# Mutating a minibinder against EthD

The target is the ethyl tert-butyl ether degradation protein EthD from Sphingomonadaceae.

Target sequence: MLKIVVLMKKKAGMSRADFIDHYENVHSVLGRKYLGHLFLNYVRNYPQGPMLPGGAGESSTPYDCITEIWLRDEAALNEMRAIIARPDVSAVLKADEQLFQDKAESHFLIVEEHRDG

Starting binder sequence: SREFLDKQVAIASRLDLSEEELRDFAEVLVEVWIYLSEEAGVEVTDEDIREFREAAREKIEEVIEEKRRRAA

Here is the predicted structure of the unmutated complex.
Amino acid sequence: MLKIVVLMKKKAGMSRADFIDHYENVHSVLGRKYLGHLFLNYVRNYPQGPMLPGGAGESSTPYDCITEIWLRDEAALNEMRAIIARPDVSAVLKADEQLFQDKAESHFLIVEEHRDG
Amino acid sequence: SREFLDKQVAIASRLDLSEEELRDFAEVLVEVWIYLSEEAGVEVTDEDIREFREAAREKIEEVIEEKRRRAA
């Protein structure tokens, strides 16, 4: 199993409510349309604030969503890359990402997961 | 469907988008609407698609006109 974590910053000037609405009702739908057959899990986490309020040096995260995607294996990852590279898919995804995401401050990461037990 | 369109266009209208970006977004909304309809098991005809696309384009052109008036 492979895990992707997306650290996403919303477009400047977009409210948190509008960002969540757009991601849930437009962008995630496009994700399911093109890539949903590869996803073992697809979760959007919208930070609500730090766990430990009121401490000195406490800061908010710069990210507006932390997205988790699980894929079966490397073959699924390669298929995901191939689908995203299709000009018709790329055009639609780019058009939507420009609307709500700050791509320069967002990161799509393949992660190595370590678990207790 | 019209509630979905109105809401997403309202969100887009609050953003600093070019006319090209706004027009591209109309086509994004068509793609999303078709998929959501199929996912829900709703039959979507070619005529239904044309009607929704025309509505989406019309709403986006209204946003473009409003932005032009404010810039004048």

All structures and effects on binding here are computational predictions, not measurements.

## A55L

Is the A55L mutant predicted to bind the target more strongly?

Prediction: No, it appears comparable to the starting design, which is kept. Neither alanine nor leucine makes a lasting target contact from this position in the binder's third helix.

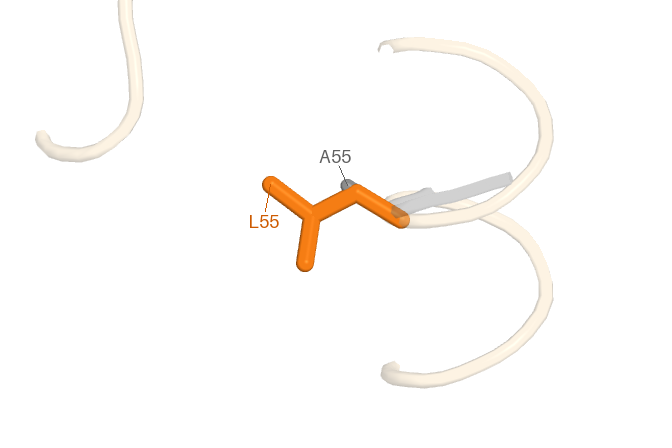
A55L, with no target residue near enough to draw; close-ups show old side chains in gray, new ones in orange and target residues in blue. Here and below, any dashes link polar atoms that lie close in one sampled model; some don't hold up in repeat predictions, and the text doesn't count them.

## Q8M

What happens to binding when the binder carries Q8M?

Prediction: It probably stays level, so Q8 remains. In helix 1, methionine gives up glutamine's hydrogen bond to target D21, keeps target V26 and adds target H22. Other contacts come and go, and the changes may cancel out.

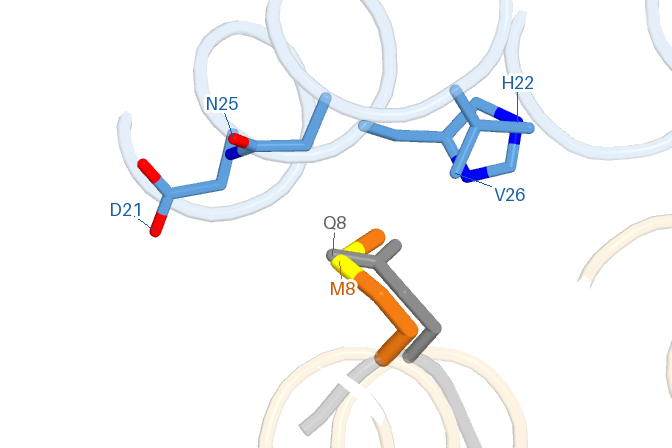
Q8M with target D21, H22, N25 and V26.

## R14M+L17K

Is R14M+L17K likely to make the binder stickier?

Prediction: No, likely far less sticky, and both mutations are dropped. Binder position 14, in helix 1, loses its salt bridge to target D18. The loop lysine still rests against target L99 and adds a hydrogen bond to its backbone. The lost bridge may be responsible, but neither mutation is tested alone.

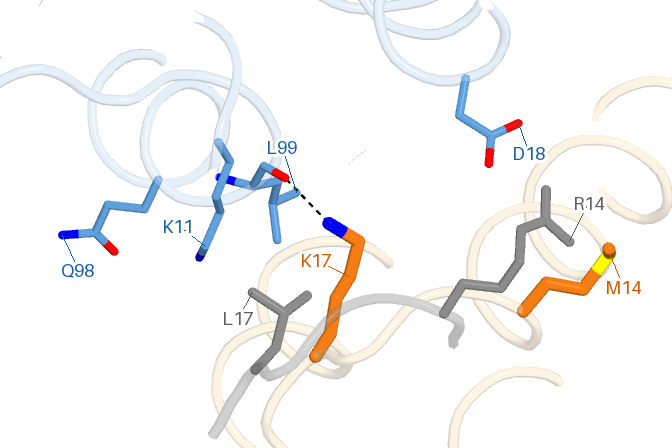
R14M+L17K with target K11, D18, Q98 and L99.

## Y35L

How does Y35L compare in affinity with the best design so far?

Prediction: It falls far short and is discarded. In helix 2, tyrosine lies against target V29, R32 and K33, whereas leucine misses R32. Contacts gained elsewhere do not compensate, suggesting that this patch needs a broad ring.

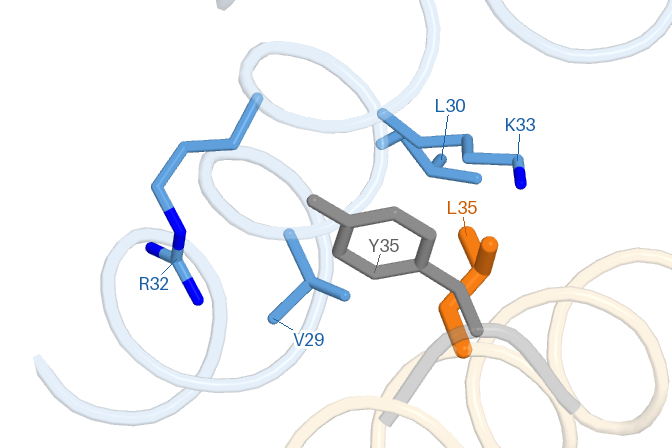
Y35L with target V29, L30, R32 and K33.

## Q8K

What does Q8K do to binding?

Prediction: It impairs binding severely and is rejected. Lysine turns the hydrogen bond with target D21 into a salt bridge and touches target N25 and V26, while binder F4 leaves target V26. That loss also occurs with the harmless Q8M, so the contacts do not explain the drop.

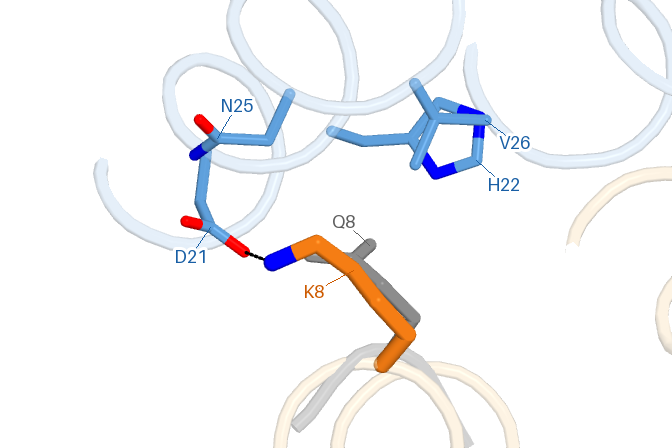
Q8K with target D21, H22, N25 and V26.

## K7R+E31Q

Does binding go down after K7R+E31Q?

Prediction: No, it goes up, making this the best design so far. In helix 1, arginine preserves the salt bridge to target D21. In helix 2, glutamine trades a salt bridge with target K33 for packing against target K33 and V92, and binder V28 gains target A95. The extra packing may help, though neither mutation can take sole credit.

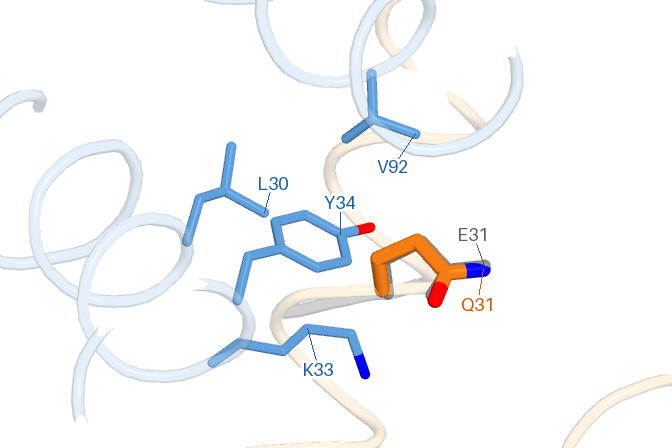
E31Q with target L30, K33, Y34 and V92.

## Y35F+E39Q

Is Y35F+E39Q predicted to bind more strongly?

Prediction: No, it appears comparable and is not kept. Phenylalanine covers target V29, R32 and K33 as tyrosine does, while glutamine, a turn along helix 2, loses the salt bridge to target R32. Taken with Y35L, this suggests that the ring matters more than its hydroxyl.

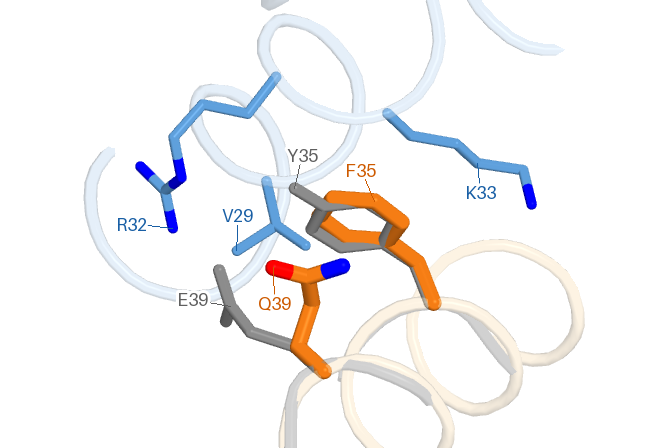
Y35F+E39Q with target V29, R32 and K33.

## R7Q

What happens to binding with R7Q?

Prediction: It probably holds steady, and R7 stays. A hydrogen bond replaces the salt bridge to target D21, so a neutral polar partner seems sufficient here.

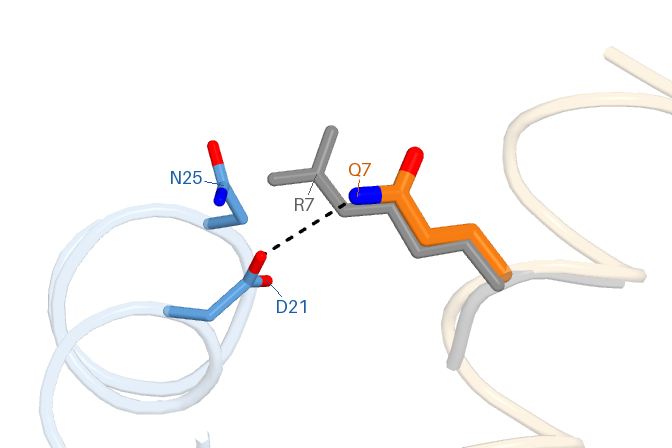
R7Q with target D21 and N25.

## D24E

Is D24E likely to make the binder stickier?

Prediction: No, binding is likely unchanged, and D24 stays. In helix 2, aspartate only grazes target A95. The longer glutamate hydrogen-bonds to target Q98, which binder E21 also meets, but these contacts seem to add little.

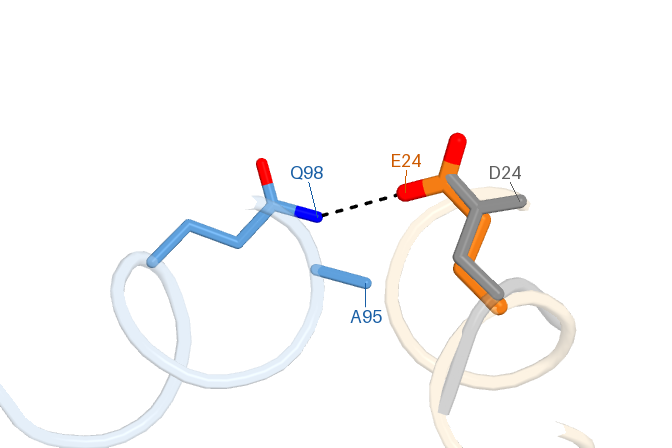
D24E with target A95 and Q98.

## R7E+L15P

How does R7E+L15P compare in affinity with the best design so far?

Prediction: It falls short and is dropped. Glutamate loses the bridge to target D21, and the loop proline loses leucine's contacts with target M14 and L99. Binder Q8 and I11 shed contacts too, although new ones form elsewhere. Charge repulsion, lost hydrophobic packing or both could be responsible.

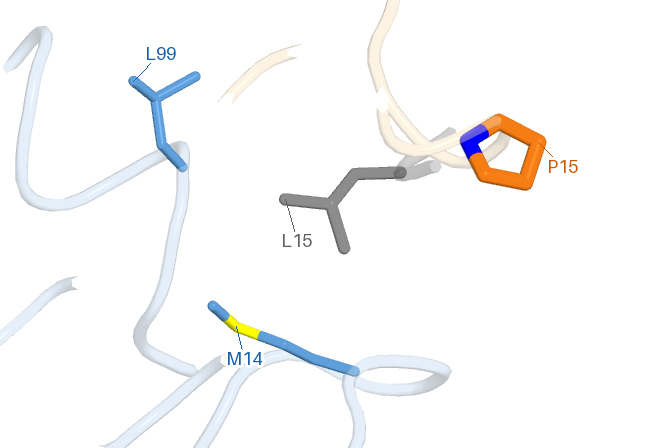
L15P with target M14 and L99.

## Q31W+I34E

What does Q31W+I34E do to binding?

Prediction: It greatly impairs binding, so neither helix 2 mutation is kept. Tryptophan retains target K33 but loses target V92, glutamate gives up isoleucine's faint contact with target K33, and binder V28 leaves target A95. The bulky ring may fit poorly, but its effect cannot be separated from that of the new charge.

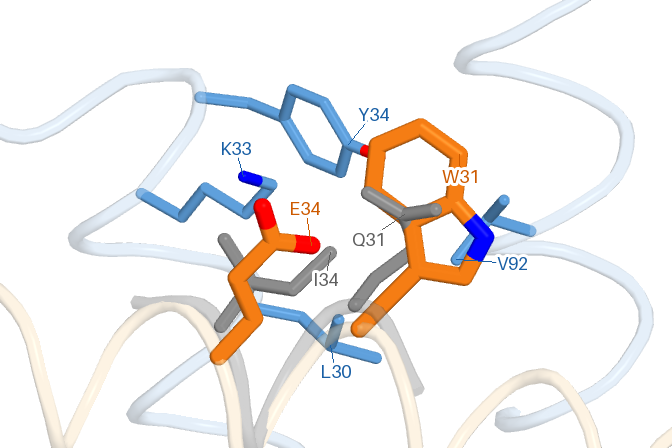
Q31W+I34E with target L30, K33, Y34 and V92.

## V32A

Does binding go down after V32A?

Prediction: No, it rises, and V32A joins K7R+E31Q in the best design so far. In helix 2, valine touches target V26, V29 and L30, while alanine keeps only V26 and L30. A smaller side chain may let the helix settle more comfortably, though the contacts alone do not explain the gain.

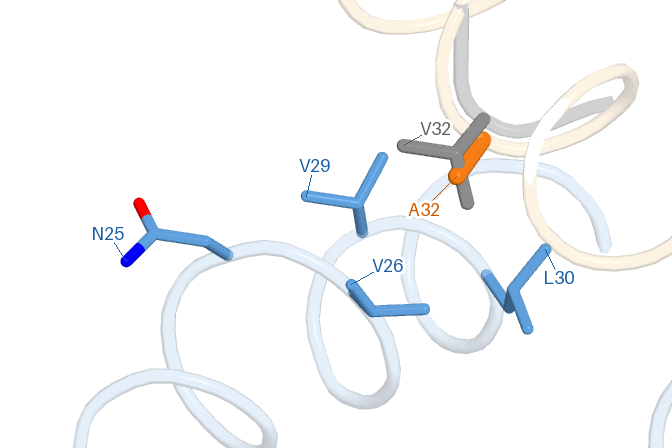
V32A with target N25, V26, V29 and L30.

## R14E+Q31N

Is R14E+Q31N predicted to bind more strongly?

Prediction: No, it appears to bind more weakly and is rejected. Glutamate loses the salt bridge to target D18, which binder R7 picks up. Asparagine keeps target K33 and V92 and adds a hydrogen bond to target Y34. Placing an acid near target D18 is a plausible cause, but it is not isolated.

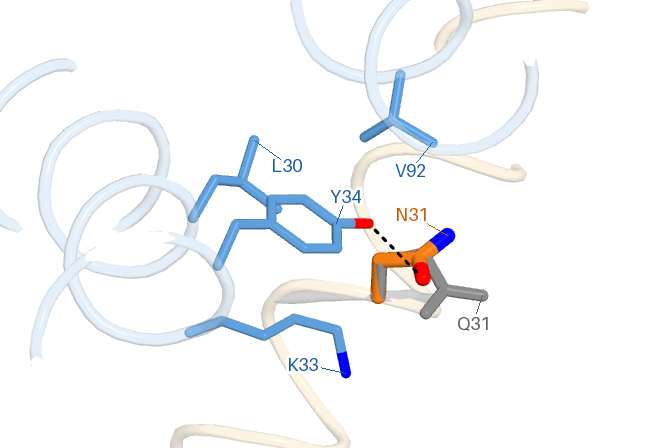
Q31N with target L30, K33, Y34 and V92.

## E21Q

What happens to binding when the binder carries E21Q?

Prediction: It probably stays level, and the mutation is set aside. Both side chains merely brush target Q98 from helix 2, so this charge seems unimportant.

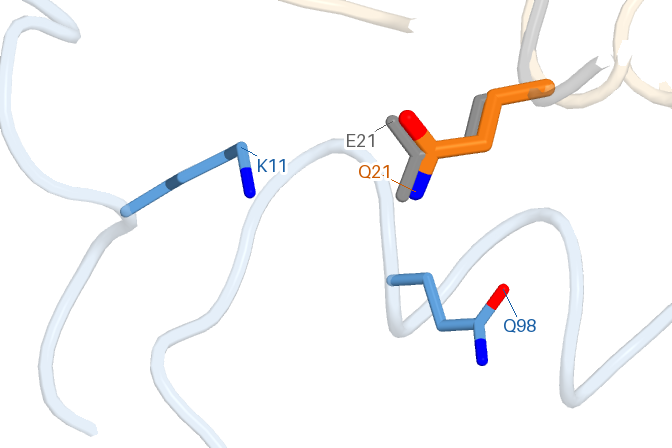
E21Q with target K11 and Q98.

## Q8M on K7R+E31Q+V32A

Is Q8M likely to make this newer binder stickier?

Prediction: No, binding is again likely unchanged, and Q8 stays. Methionine keeps target V26 but loses the hydrogen bond to target D21, against which binder R7 also stops packing. That hydrogen bond appears dispensable.

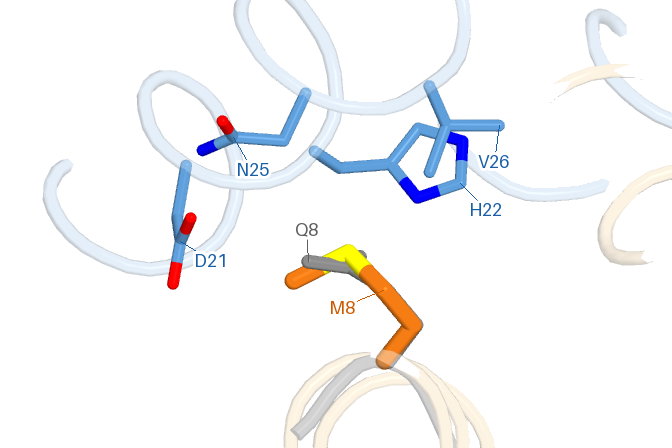
Q8M with target D21, H22, N25 and V26.

## L15F

How does L15F compare in affinity with the best design so far?

Prediction: It falls short, so L15 stays. The loop leucine spans target M14 and L99, whereas phenylalanine touches only M14. Binder A32 also loses target V26. Since proline loses both loop contacts, leucine's shape seems to matter beyond simple hydrophobicity.

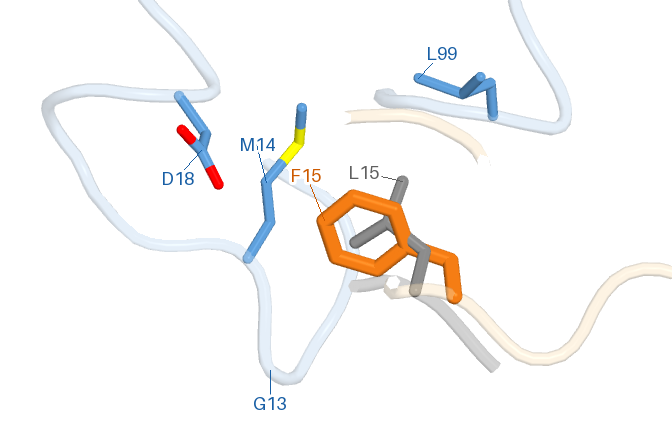
L15F with target G13, M14, D18 and L99.

## A55L on K7R+E31Q+V32A

What does A55L do to binding in this background?

Prediction: It leaves binding about the same and is not adopted. Binder position 55 still has no stable target contact, and binder A32 loses target V26 without evident cost.

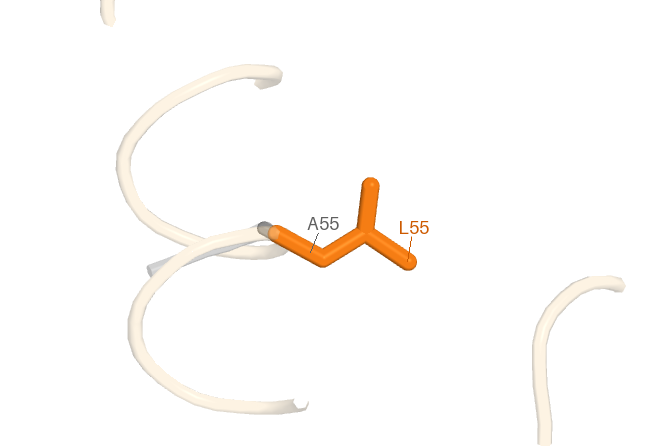
A55L, with no target residue near enough to draw.

## I11T

Does binding go down after I11T?

Prediction: Yes, it goes down, so I11 stays. In helix 1, isoleucine lies against target D18 and D21, but threonine reaches only D18. Binder R7 and A32 also lose packing, against target D21 and V26 respectively. Even acidic residues offer nonpolar surface, which the larger isoleucine probably covers better.

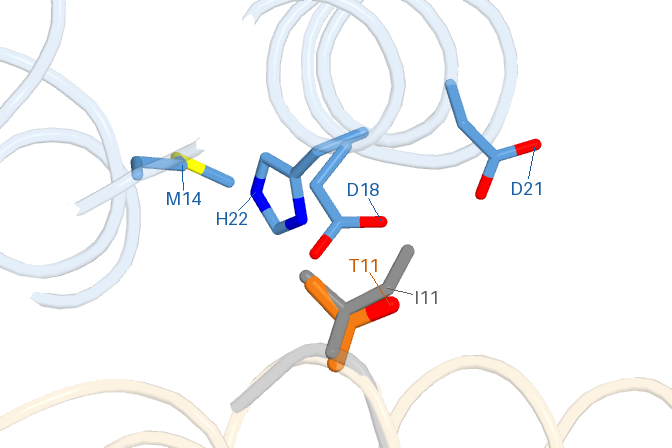
I11T with target M14, D18, D21 and H22.

## K7R+E31Q+V32A

The best design overall carries these three mutations. It is predicted to bind better than the starting design, and its interface is modelled with confidence.

Final binder sequence: SREFLDRQVAIASRLDLSEEELRDFAEVLVQAWIYLSEEAGVEVTDEDIREFREAAREKIEEVIEEKRRRAA

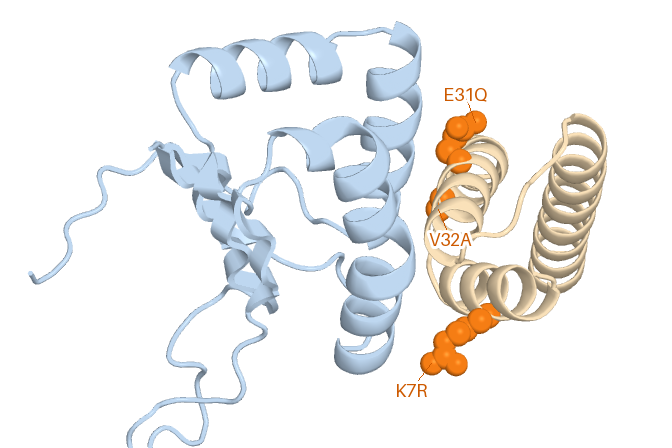
The final complex, with the target in pale blue, the binder in pale orange and the side chains changed by K7R+E31Q+V32A as orange spheres.

## What this target wants from a binder

Along the binder's first helix, the predictions favor arginine or glutamine at 7 facing target D21, isoleucine at 11 across target D18 and D21, and probably arginine at 14 for target D18. In the loop, they favor leucine at 15 between target M14 and L99. Binder L17 and F25 also cover target L99.

Along the second helix, they favor a small alanine at 32 against target V26 and L30, and an aromatic ring at 35 across target V29, R32 and K33. Glutamine at 31, facing target K33 and V92, is favored at least when introduced with K7R.

The predictions argue against Q8K, I11T, L15F and Y35L, and against R14M+L17K, R7E+L15P, Q31W+I34E and R14E+Q31N as pairs. The mutations tried at binder positions 21, 24 and 55, at the rim of the interface or beyond it, offer no predicted gain.